Two phenylalanines sit side by side in a loop of this target, caught between a pair of cysteines and open to a partner. The target is a YgiT-type zinc finger domain protein from Oscillospiraceae, and the binder is a nanobody. Structures and outcomes alike are computed: nothing here was measured in a laboratory, and each effect is called from how a structure prediction model rates the interface.

Target sequence: MGCFFCKGTLKNSFTNHVVNLQNCIIIIKNVPCEECTQCGETFYSDDVAEQLEEIVNKFKKMVRDVAIFDYANMVA
Starting binder sequence: QVQLVESGGGLAQAGGSLRLSCAASGRTFDLDYMAWFRQPPGKEREFVAAGNWAKDRTYYADSVKGRFTISRDNAKNTVYLQMNSLKPEDTAVYYCAAAGPIIRPSDGRFDYWGQGTQVTVSS

Backbone model:
């Protein structure tokens, strides 16, 4: 399936996901994604999106400023 | 709970301008990915414009390129759609949409939707 915005070809890639919460910033590194080769937008599979939500929900009350996680370490 | 409220719709003459606003509230995270959709009478909802504010990128449907501009205020609470050179074909209910902290796969799904605001363009 092509890119929703520009119809470009998607490739498998990795990205760093940043969540800005009111009280903290959570960074999840090396997240598997599909990246548009034309416009550069990134998209997640449903499984990856669900895992990212779980990570953010688990740590959002524990992090006061900034936390950085590696995706692979959080899903093993 | 995220709530999106559109305003600024109404009646316009062809060639005129309107600016739609979408106010976001009830969130515990930044809404970095927001969009406008519209549903013309008797047609399916269609994409109009989107902003990825984390990457400073904007996207437009071909039918509105050069006429519409999506933007966001400095407080990150309100998204705008500036609609210039309006045509009768722009008549639709306009919906504001936002992704949660994670963008879904390339099918363009959005997590939060407003109730819509009517825009009517007469000739």
């Amino acid at each position: 399936m092509g890119c929703f915005f520009c119809k470009g070809t998607l490739k498998n890639s990795f990205t760093n996901h940043v969540v800005n919460l009111q009280n903290c910033i959570i960074i999840i590194k090396n997240v598997p994604c599909e990246e548009c080769t034309q416009c550069g937008e990134t998209f997640y599979s449903d499984d990856v999106a669900e895992q990212l939500e779980e990570i953010v929900n688990k740590f959002k009350k524990m992090v006061r400023d900034v936390a950085i996680f590696d995706y692979a370490n959080m899903v093993a | 709970q995220v709530q999106l409220v559109e305003s600024g719709g109404g009646l316009a003459q062809a060639g005129g301008s309107l600016r739609l606003s979408c106010a976001a509230s009830g969130r515990t995270f930044d809404l970095d990915y927001m969009a406008w959709f519209r549903q013309p009478p008797g047609k399916e909802r269609e994409f109009v414009a989107a902003g990825n504010w984390a990457k400073d990128r904007t996207y437009y449907a071909d039918s509105v390129k050069g006429r519409f501009t999506i933007s966001r205020d400095n407080a990150k609470n309100t998204v705008y759609l500036q609609m210039n050179s309006l045509k009768p074909e722009d008549t639709a209910v306009y919906y504001c949409a936002a992704a949660g902290p994670i963008i879904r796969p390339s099918d363009g799904r959005f997590d939060y939707w407003g109730q819509g605001t009517q825009v009517t363009v007469s000739s």

Numbering simply runs along each chain, not by an antibody scheme. The phenylalanines are F4 and F5 of the target. Beside them lie C39, G40 and the acidic E41; then come F43 and Y44, and a helix carrying D46, A49, L52 and E53. A strand with H17, V18, N20 and L21 forms another edge.

In the starting model, the binder's Y33, A50 and Y59 pack on F5, while framework residues F37 and F47 cover F4. R57 hydrogen-bonds to the backbone of C39 and G40. In CDR3, I102 packs against Y44 and the helix, I103 against F43, and R104 forms a salt bridge with E53. The template is the best design so far, and every candidate is compared with it.

## Y59->F + G108->H

Y59->F + G108->H, within the binding region of the binder, is predicted to favor binding to the target, and becomes the template. In CDR2, Y59 packs on F5, C39 and E41 and hydrogen-bonds to E41; F59 keeps the packing without the hydrogen bond. In CDR3, G108 has only marginal contact with F4, whereas H108 packs on it. A plausible reason is the added ring against F4, but the two mutations are not separated.

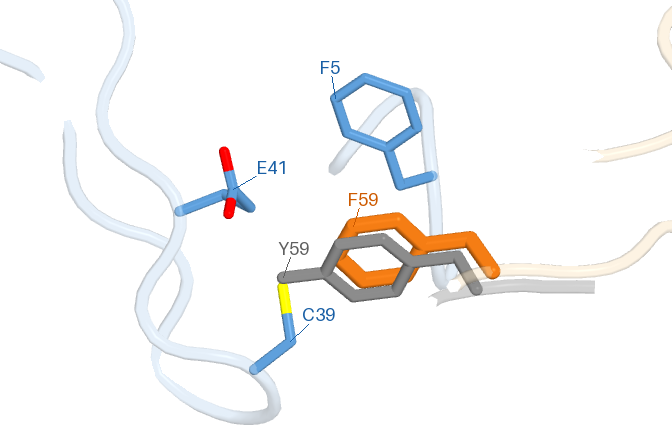
Y59->F beside target residues F5, C39 and E41, with the old side chain in gray, the new one in orange and the target's residues in blue. Each close-up shows one of several predicted models, with close polar atoms joined by dashes; the description keeps to bonds found in a majority of the models.

## D30->T + R57->V

Looked at here is D30->T + R57->V. Predicted call: greatly reduces binding, so the template stays. D30, in CDR1, only grazes the target's N20. R57, in CDR2, does more: it hydrogen-bonds to the backbone of C39 and G40, packs on G40 and pairs with E41 in a salt bridge. The model does not place the variant reliably, so its new contacts cannot be read. Valine has neither charge nor hydrogen-bonding groups in its side chain, which probably matters beside an acidic residue.

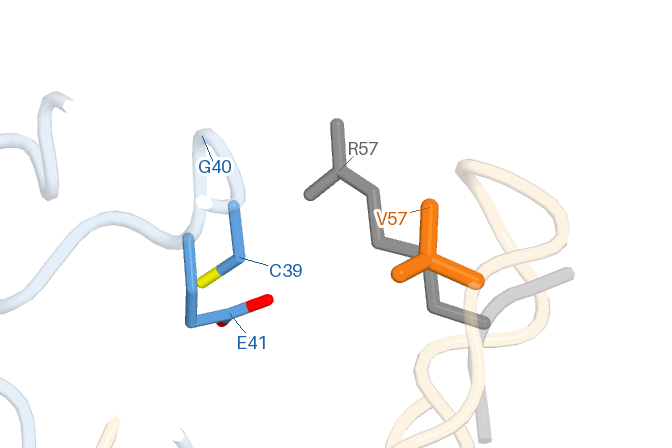
R57->V beside target residues C39, G40 and E41.

## F59->V + I103->V

Flag on F59->V + I103->V: a possible affinity loss, predicted to be plain rather than drastic. The template is kept. V59 still touches C39 but loses F5 and E41. In CDR3, I103 packs on F43 and shares a backbone hydrogen bond with Y44; V103 is left with glancing contact to H17 and Y44. The whole pose shifts, and R57 loses its salt bridge with E41. Both mutations shorten a hydrophobic side chain, so lost contact area is a likely cause, though the shift blurs each one's share.

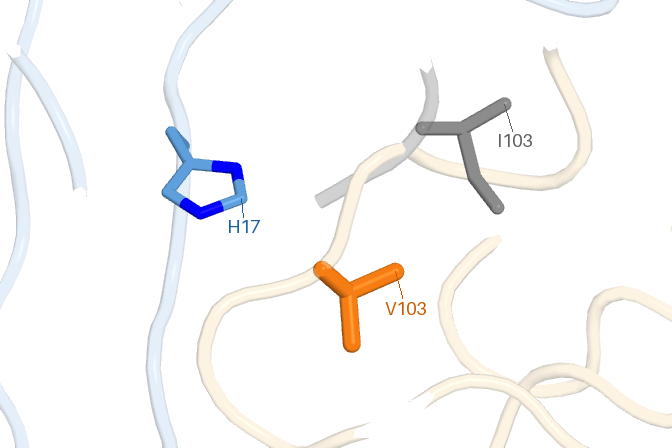
I103->V near target residue H17, with the old binder laid onto the new pose.

## F29->L + Y33->G

Of the two, the template and the F29->L + Y33->G variant, the better predicted binder is the template, by a wide margin. Both positions are in CDR1. F29 packs on L21 and Q22; Y33 packs on F5 and E41 and hydrogen-bonds to E41. No dependable placement emerges for the variant. Glycine has no side chain with which to replace tyrosine's ring and hydroxyl, a probable weakness, but F29->L may contribute as well.

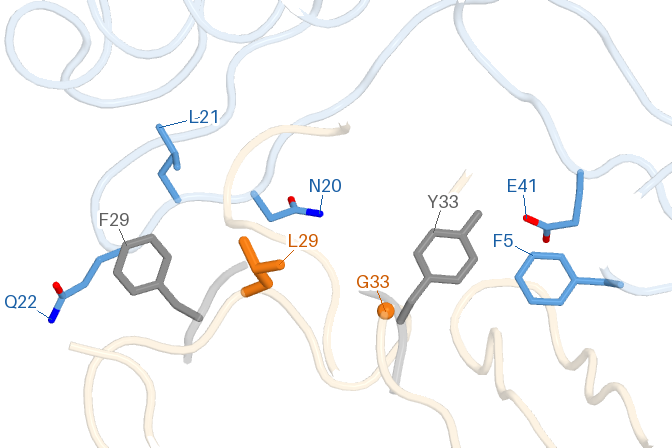
F29->L and Y33->G near target residues F5, N20, L21, Q22 and E41, with the variant laid onto the earlier design's pose.

## F59->Y + H108->E

Logged: F59->Y + H108->E. Predicted affinity for the target is much worsened, and the template is unchanged. Y59 is the starting residue restored, while E108 replaces the histidine that packs on F4. The variant has no trustworthy pose to compare. Glutamate brings a negative charge and no ring to an aromatic neighbor, so it is the likelier culprit, though this pairing cannot prove it.

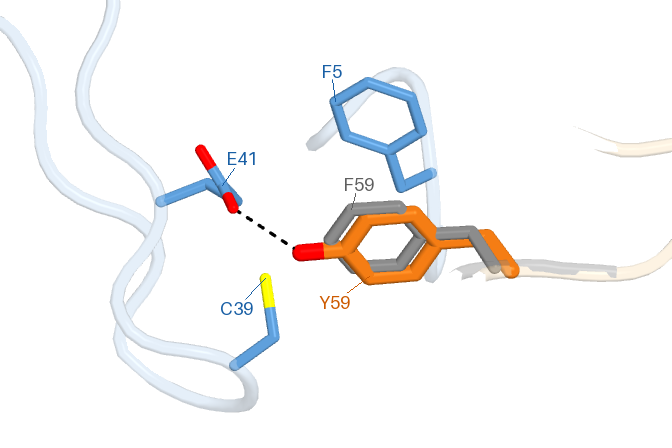
F59->Y beside target residues F5, C39 and E41.

## I103->L + D107->W

I103->L + D107->W, within the binding region of the binder, is predicted to favor binding to the target, and both mutations enter the template. L103 keeps the packing on F43 and the backbone hydrogen bond with Y44, and adds packing on F5. D107 has no steady target contact; W107 packs on F4. Elsewhere, R109 gains a salt bridge with D46, while F37 lets go of F4. Replacing an acid with a large aromatic ring plausibly suits F4, but the benefit belongs to the pair.

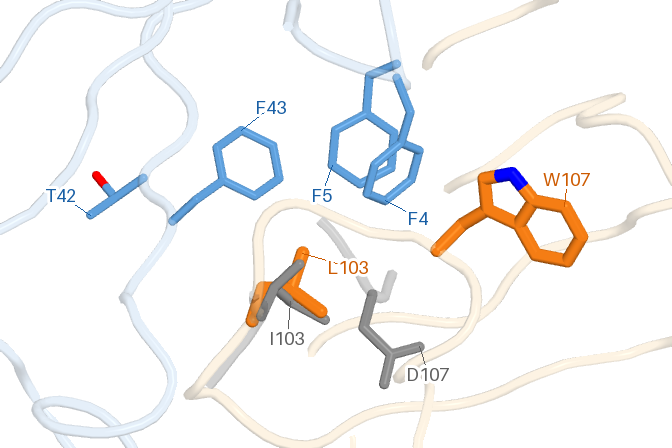
I103->L and D107->W near target residues F4, F5, T42 and F43.

## F59->Y + R104->Y

Looked at next is F59->Y + R104->Y. Predicted call: greatly reduces binding; the template stands. Y59 keeps the packing on F5, C39 and E41 and regains a hydrogen bond to E41. R104, however, bridges D46 and E53 through its charge, and Y104 has only a backbone hydrogen bond to H17 instead. The pose also shifts, and Y33 loses F5 and E41. The missing positive charge is a reasonable explanation.

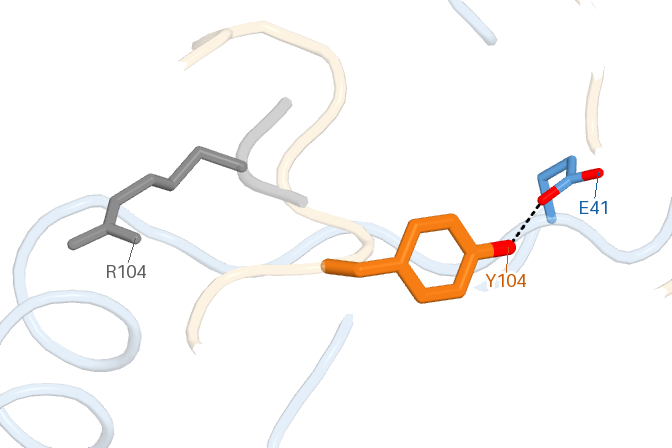
R104->Y near target residue E41, with the old binder laid onto the new pose.

## R104->D + S106->L

Flag on R104->D + S106->L: a possible affinity loss, predicted to be large. The template is retained. D104 puts a negative charge close to D46, where arginine makes salt bridges with D46 and E53. L106 merely grazes Y44, much as S106 grazes F4. The pose moves, R109 loses its salt bridge with D46, and F110 comes off F4. Like charges repel, which fits the result, although S106->L is not tested apart.

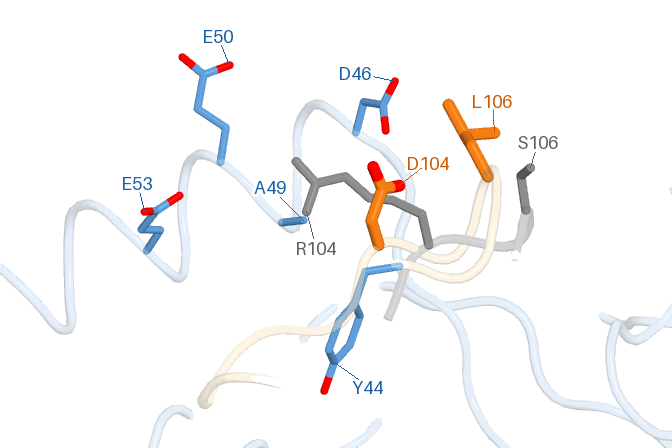
R104->D and S106->L near target residues Y44, D46, A49, E50 and E53.

## Y33->I + I102->V

Of the two, the template and the Y33->I + I102->V variant, the template is predicted to be much the better binder. V102 keeps all the packing of I102 on Y44, A49, L52 and E53. I33, by contrast, holds no steady target contact, giving up F5 and E41. R104 also loses D46. The contacts point toward position 33, where isoleucine offers neither a ring nor a hydroxyl, but they stop short of isolating it.

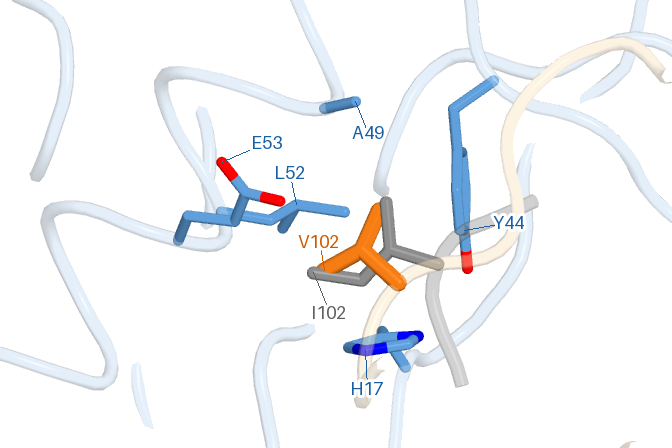
I102->V near target residues H17, Y44, A49, L52 and E53.

## R57->Q + R109->A

Logged: R57->Q + R109->A. Predicted affinity for the target is much worsened, and the template carries on. R57 hydrogen-bonds to the backbone of C39 and forms a salt bridge with E41; R109 forms another with D46. The variant's placement is too uncertain to interpret. Glutamine is polar but uncharged, and alanine is small and uncharged, so two positive charges facing acids disappear together. That is the likely cost, with the shares unknown.

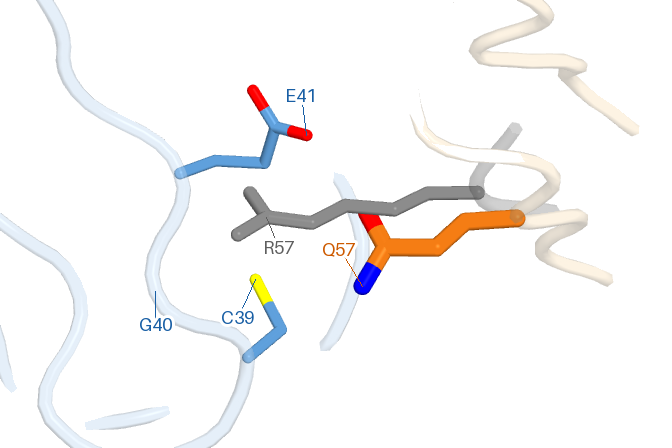
R57->Q beside target residues C39, G40 and E41.

## A54->K + S106->D

A54->K + S106->D, within the binding region of the binder, is predicted to favor binding to the target, and the template takes up both mutations. A54, in CDR2, has no steady target contact, while the side chain of K54 hydrogen-bonds to the backbone of V18. D106 makes no steady contact, and S106 made little. F47 regains F4. The lysine's new hydrogen bond is the clearest visible gain, though an effect of D106 cannot be excluded.

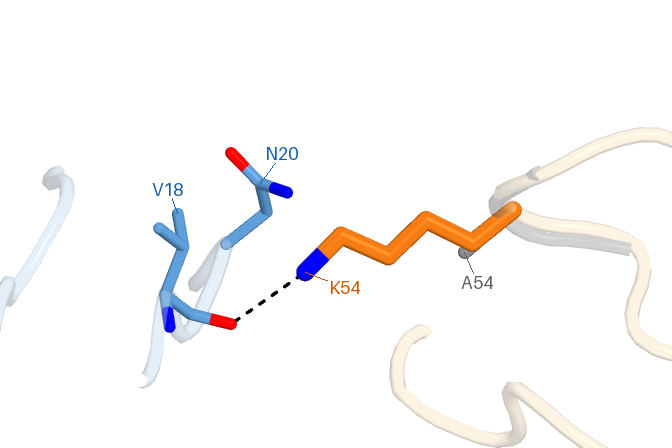
A54->K beside target residues V18 and N20.

## Y33->L + F59->L

Looked at now is Y33->L + F59->L. Predicted call: greatly reduces binding, leaving the template as it is. Y33 and F59 both pack on F5 and E41, F59 also reaches C39, and Y33 hydrogen-bonds to E41. The variant's pose is unreliable. Leucine is greasy but not aromatic, and two rings around F5 vanish at once, a probable cause that cannot be divided between them.

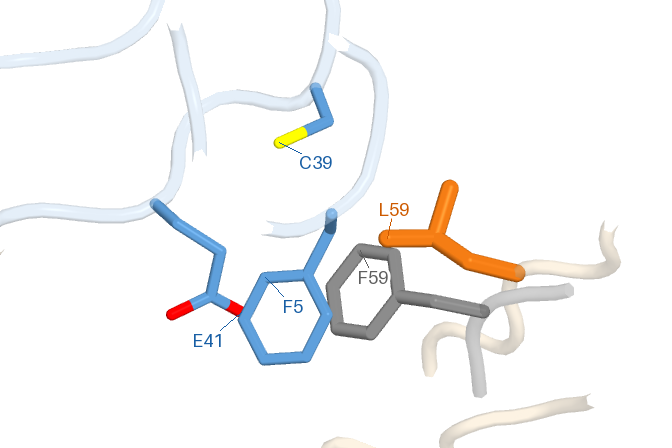
F59->L beside target residues F5, C39 and E41.

## F59->H + P101->Q

Flag on F59->H + P101->Q: a possible no-op for affinity, predicted to be about level with the template, which is kept. H59 retains the packing on F5, C39 and E41 and adds a hydrogen bond to E41. Q101 packs on V19 and its side chain hydrogen-bonds to the backbone of N20, where P101 had only slight contact with H17 and Y44. Against this, Y33 loses F5 and E41. Gains and losses may roughly cancel.

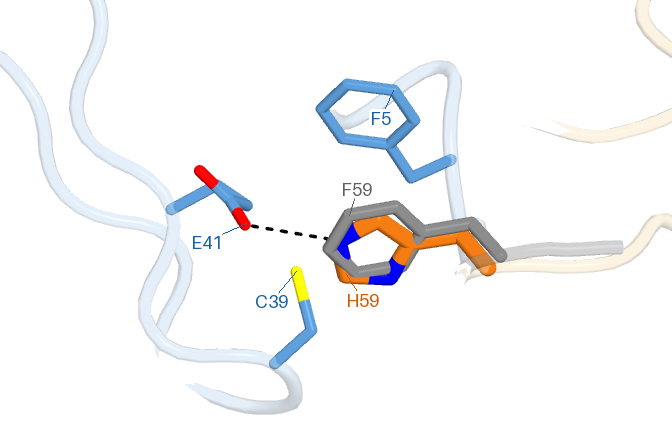
F59->H beside target residues F5, C39 and E41.

## F29->W + F110->Y

Of the two, the template and the F29->W + F110->Y variant, the better predicted binder is the template, by a large margin. W29 packs on L21 and Q22 just as F29 does. F110 packs on F4, but Y110 only skims F5, and F47 also loses F5. The weakened cover over the phenylalanines may explain the drop; W29's contacts alone do not.

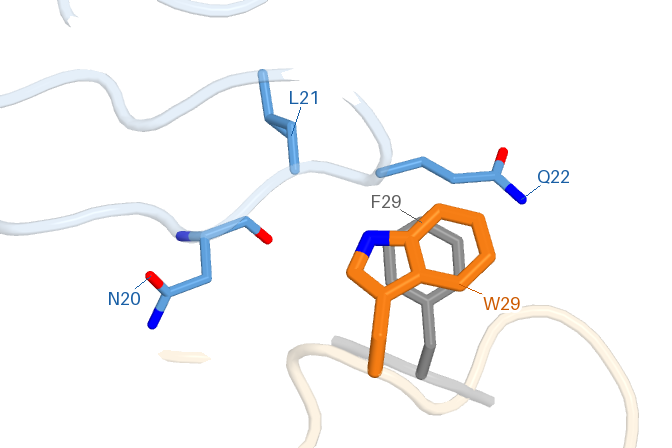
F29->W beside target residues N20, L21 and Q22.

## F59->A + R109->V

Logged: F59->A + R109->V. Predicted affinity for the target is much worsened, and the template holds. F59 packs on F5, C39 and E41, and R109 forms a salt bridge with D46. No settled pose is available for the variant. Alanine removes the ring and valine removes the charge, so either loss, or both, could be responsible.

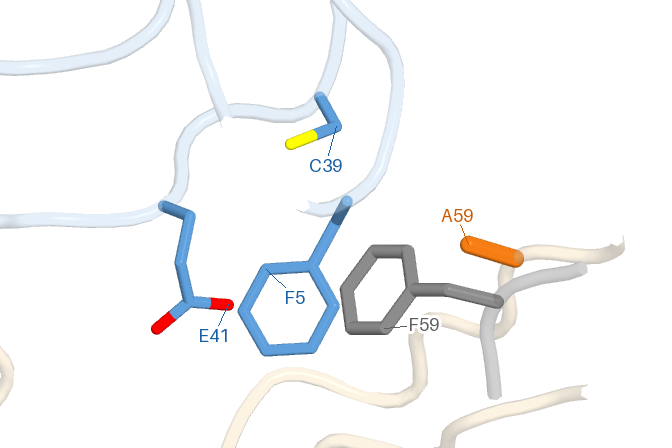
F59->A beside target residues F5, C39 and E41.

## L103->M + P105->T

L103->M + P105->T, within the binding region of the binder, is predicted to disfavor binding to the target strongly, and the template remains. M103 reproduces L103's contacts: packing on F5 and F43, and the backbone hydrogen bond with Y44. P105 packs on F43; T105 trades that for a backbone hydrogen bond with Y44. F110 also loses F4. Less hydrophobic cover may contribute, but these modest changes do not fully account for so large a drop.

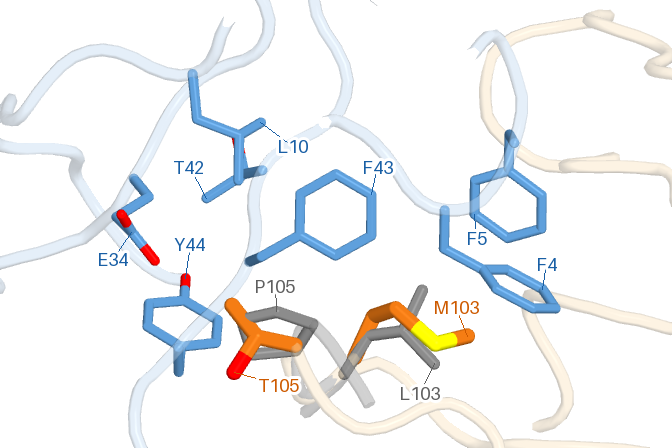
L103->M and P105->T near target residues F4, F5, L10, E34, T42, F43 and Y44.

## P101->L + R104->N

Looked at in turn is P101->L + R104->N. Predicted call: greatly reduces binding, and the template persists. L101 makes only faint contact with H17, V19 and L21. R104 has a salt bridge with D46 and packs on A49; N104 barely reaches Y44 and D46. The pose shifts, costing L103 its packing on F5 and its hydrogen bond with Y44. Asparagine is shorter and uncharged, which plausibly undermines this anchor.

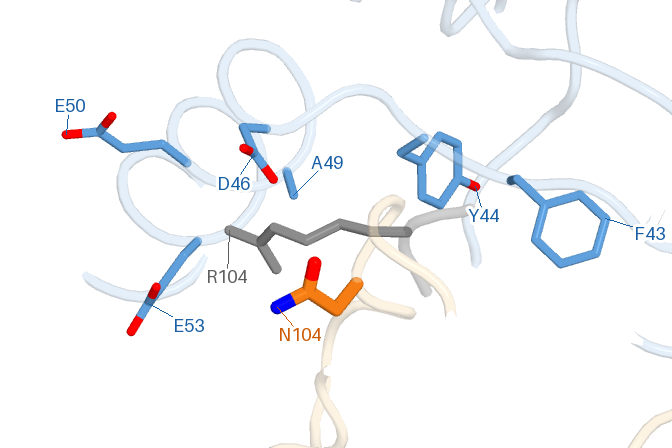
R104->N near target residues F43, Y44, D46, A49, E50 and E53.

## F29->W + P101->M

Flag on F29->W + P101->M: a possible affinity loss, predicted to be large, so the template is not replaced. W29 again packs on L21 and Q22, and M101 gains packing on Y44, A49 and L52. Nothing in these contacts explains the decline.

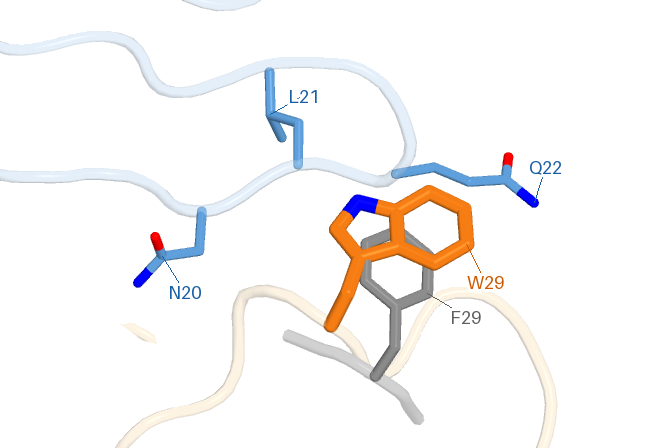
F29->W beside target residues N20, L21 and Q22.

## The best design

The best design overall is the template formed by A54->K + S106->D, which also carries Y59->F, G108->H, I103->L and D107->W. It is predicted to be far better than the starting binder.

Final binder sequence: QVQLVESGGGLAQAGGSLRLSCAASGRTFDLDYMAWFRQPPGKEREFVAAGNWKKDRTFYADSVKGRFTISRDNAKNTVYLQMNSLKPEDTAVYYCAAAGPILRPDWHRFDYWGQGTQVTVSS

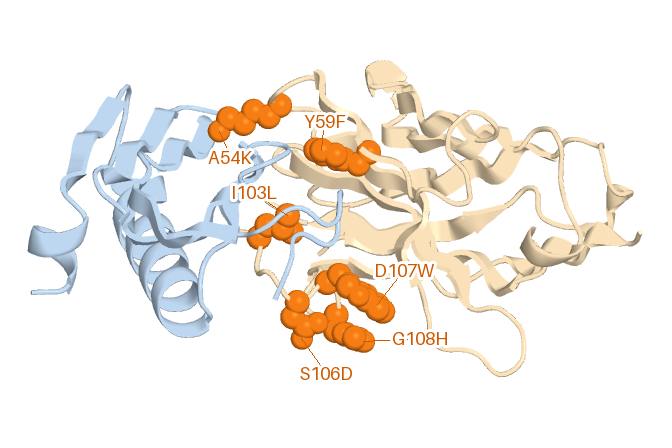
The whole final complex, with the target in pale blue, the binder in pale orange and the side chains that differ from the start as orange spheres.

## What this target wants from a binder

The predictions favor aromatic cover over F4 and F5. Position 59 appears to want a flat ring: phenylalanine serves, histidine comes out level in its pairing, and valine, leucine and alanine all appear in weaker candidates. Y33 adds a hydroxyl for E41, and glycine, isoleucine and leucine there all accompany large predicted losses. W107, H108 and F110 cover F4; glutamate at 108 is best avoided.

The acids call for positive charge. R57 faces E41, while R104 and R109 face D46, and every uncharged or acidic replacement tried at these positions falls in a much weaker candidate. Because each was paired with another mutation, these are strong hints, not isolated effects.

At 103, leucine fits the pocket around F5 and F43; valine is linked to lost contact, and methionine's poor showing is entangled with P105->T. K54 usefully reaches the backbone of V18. F29 is best left alone, since leucine and tryptophan both appear only in much weaker candidates, even where tryptophan keeps the contacts. Position 101 tolerates glutamine in one pairing, while leucine and methionine there accompany large losses. A good-looking contact, then, is a clue to predicted binding, not a guarantee of it.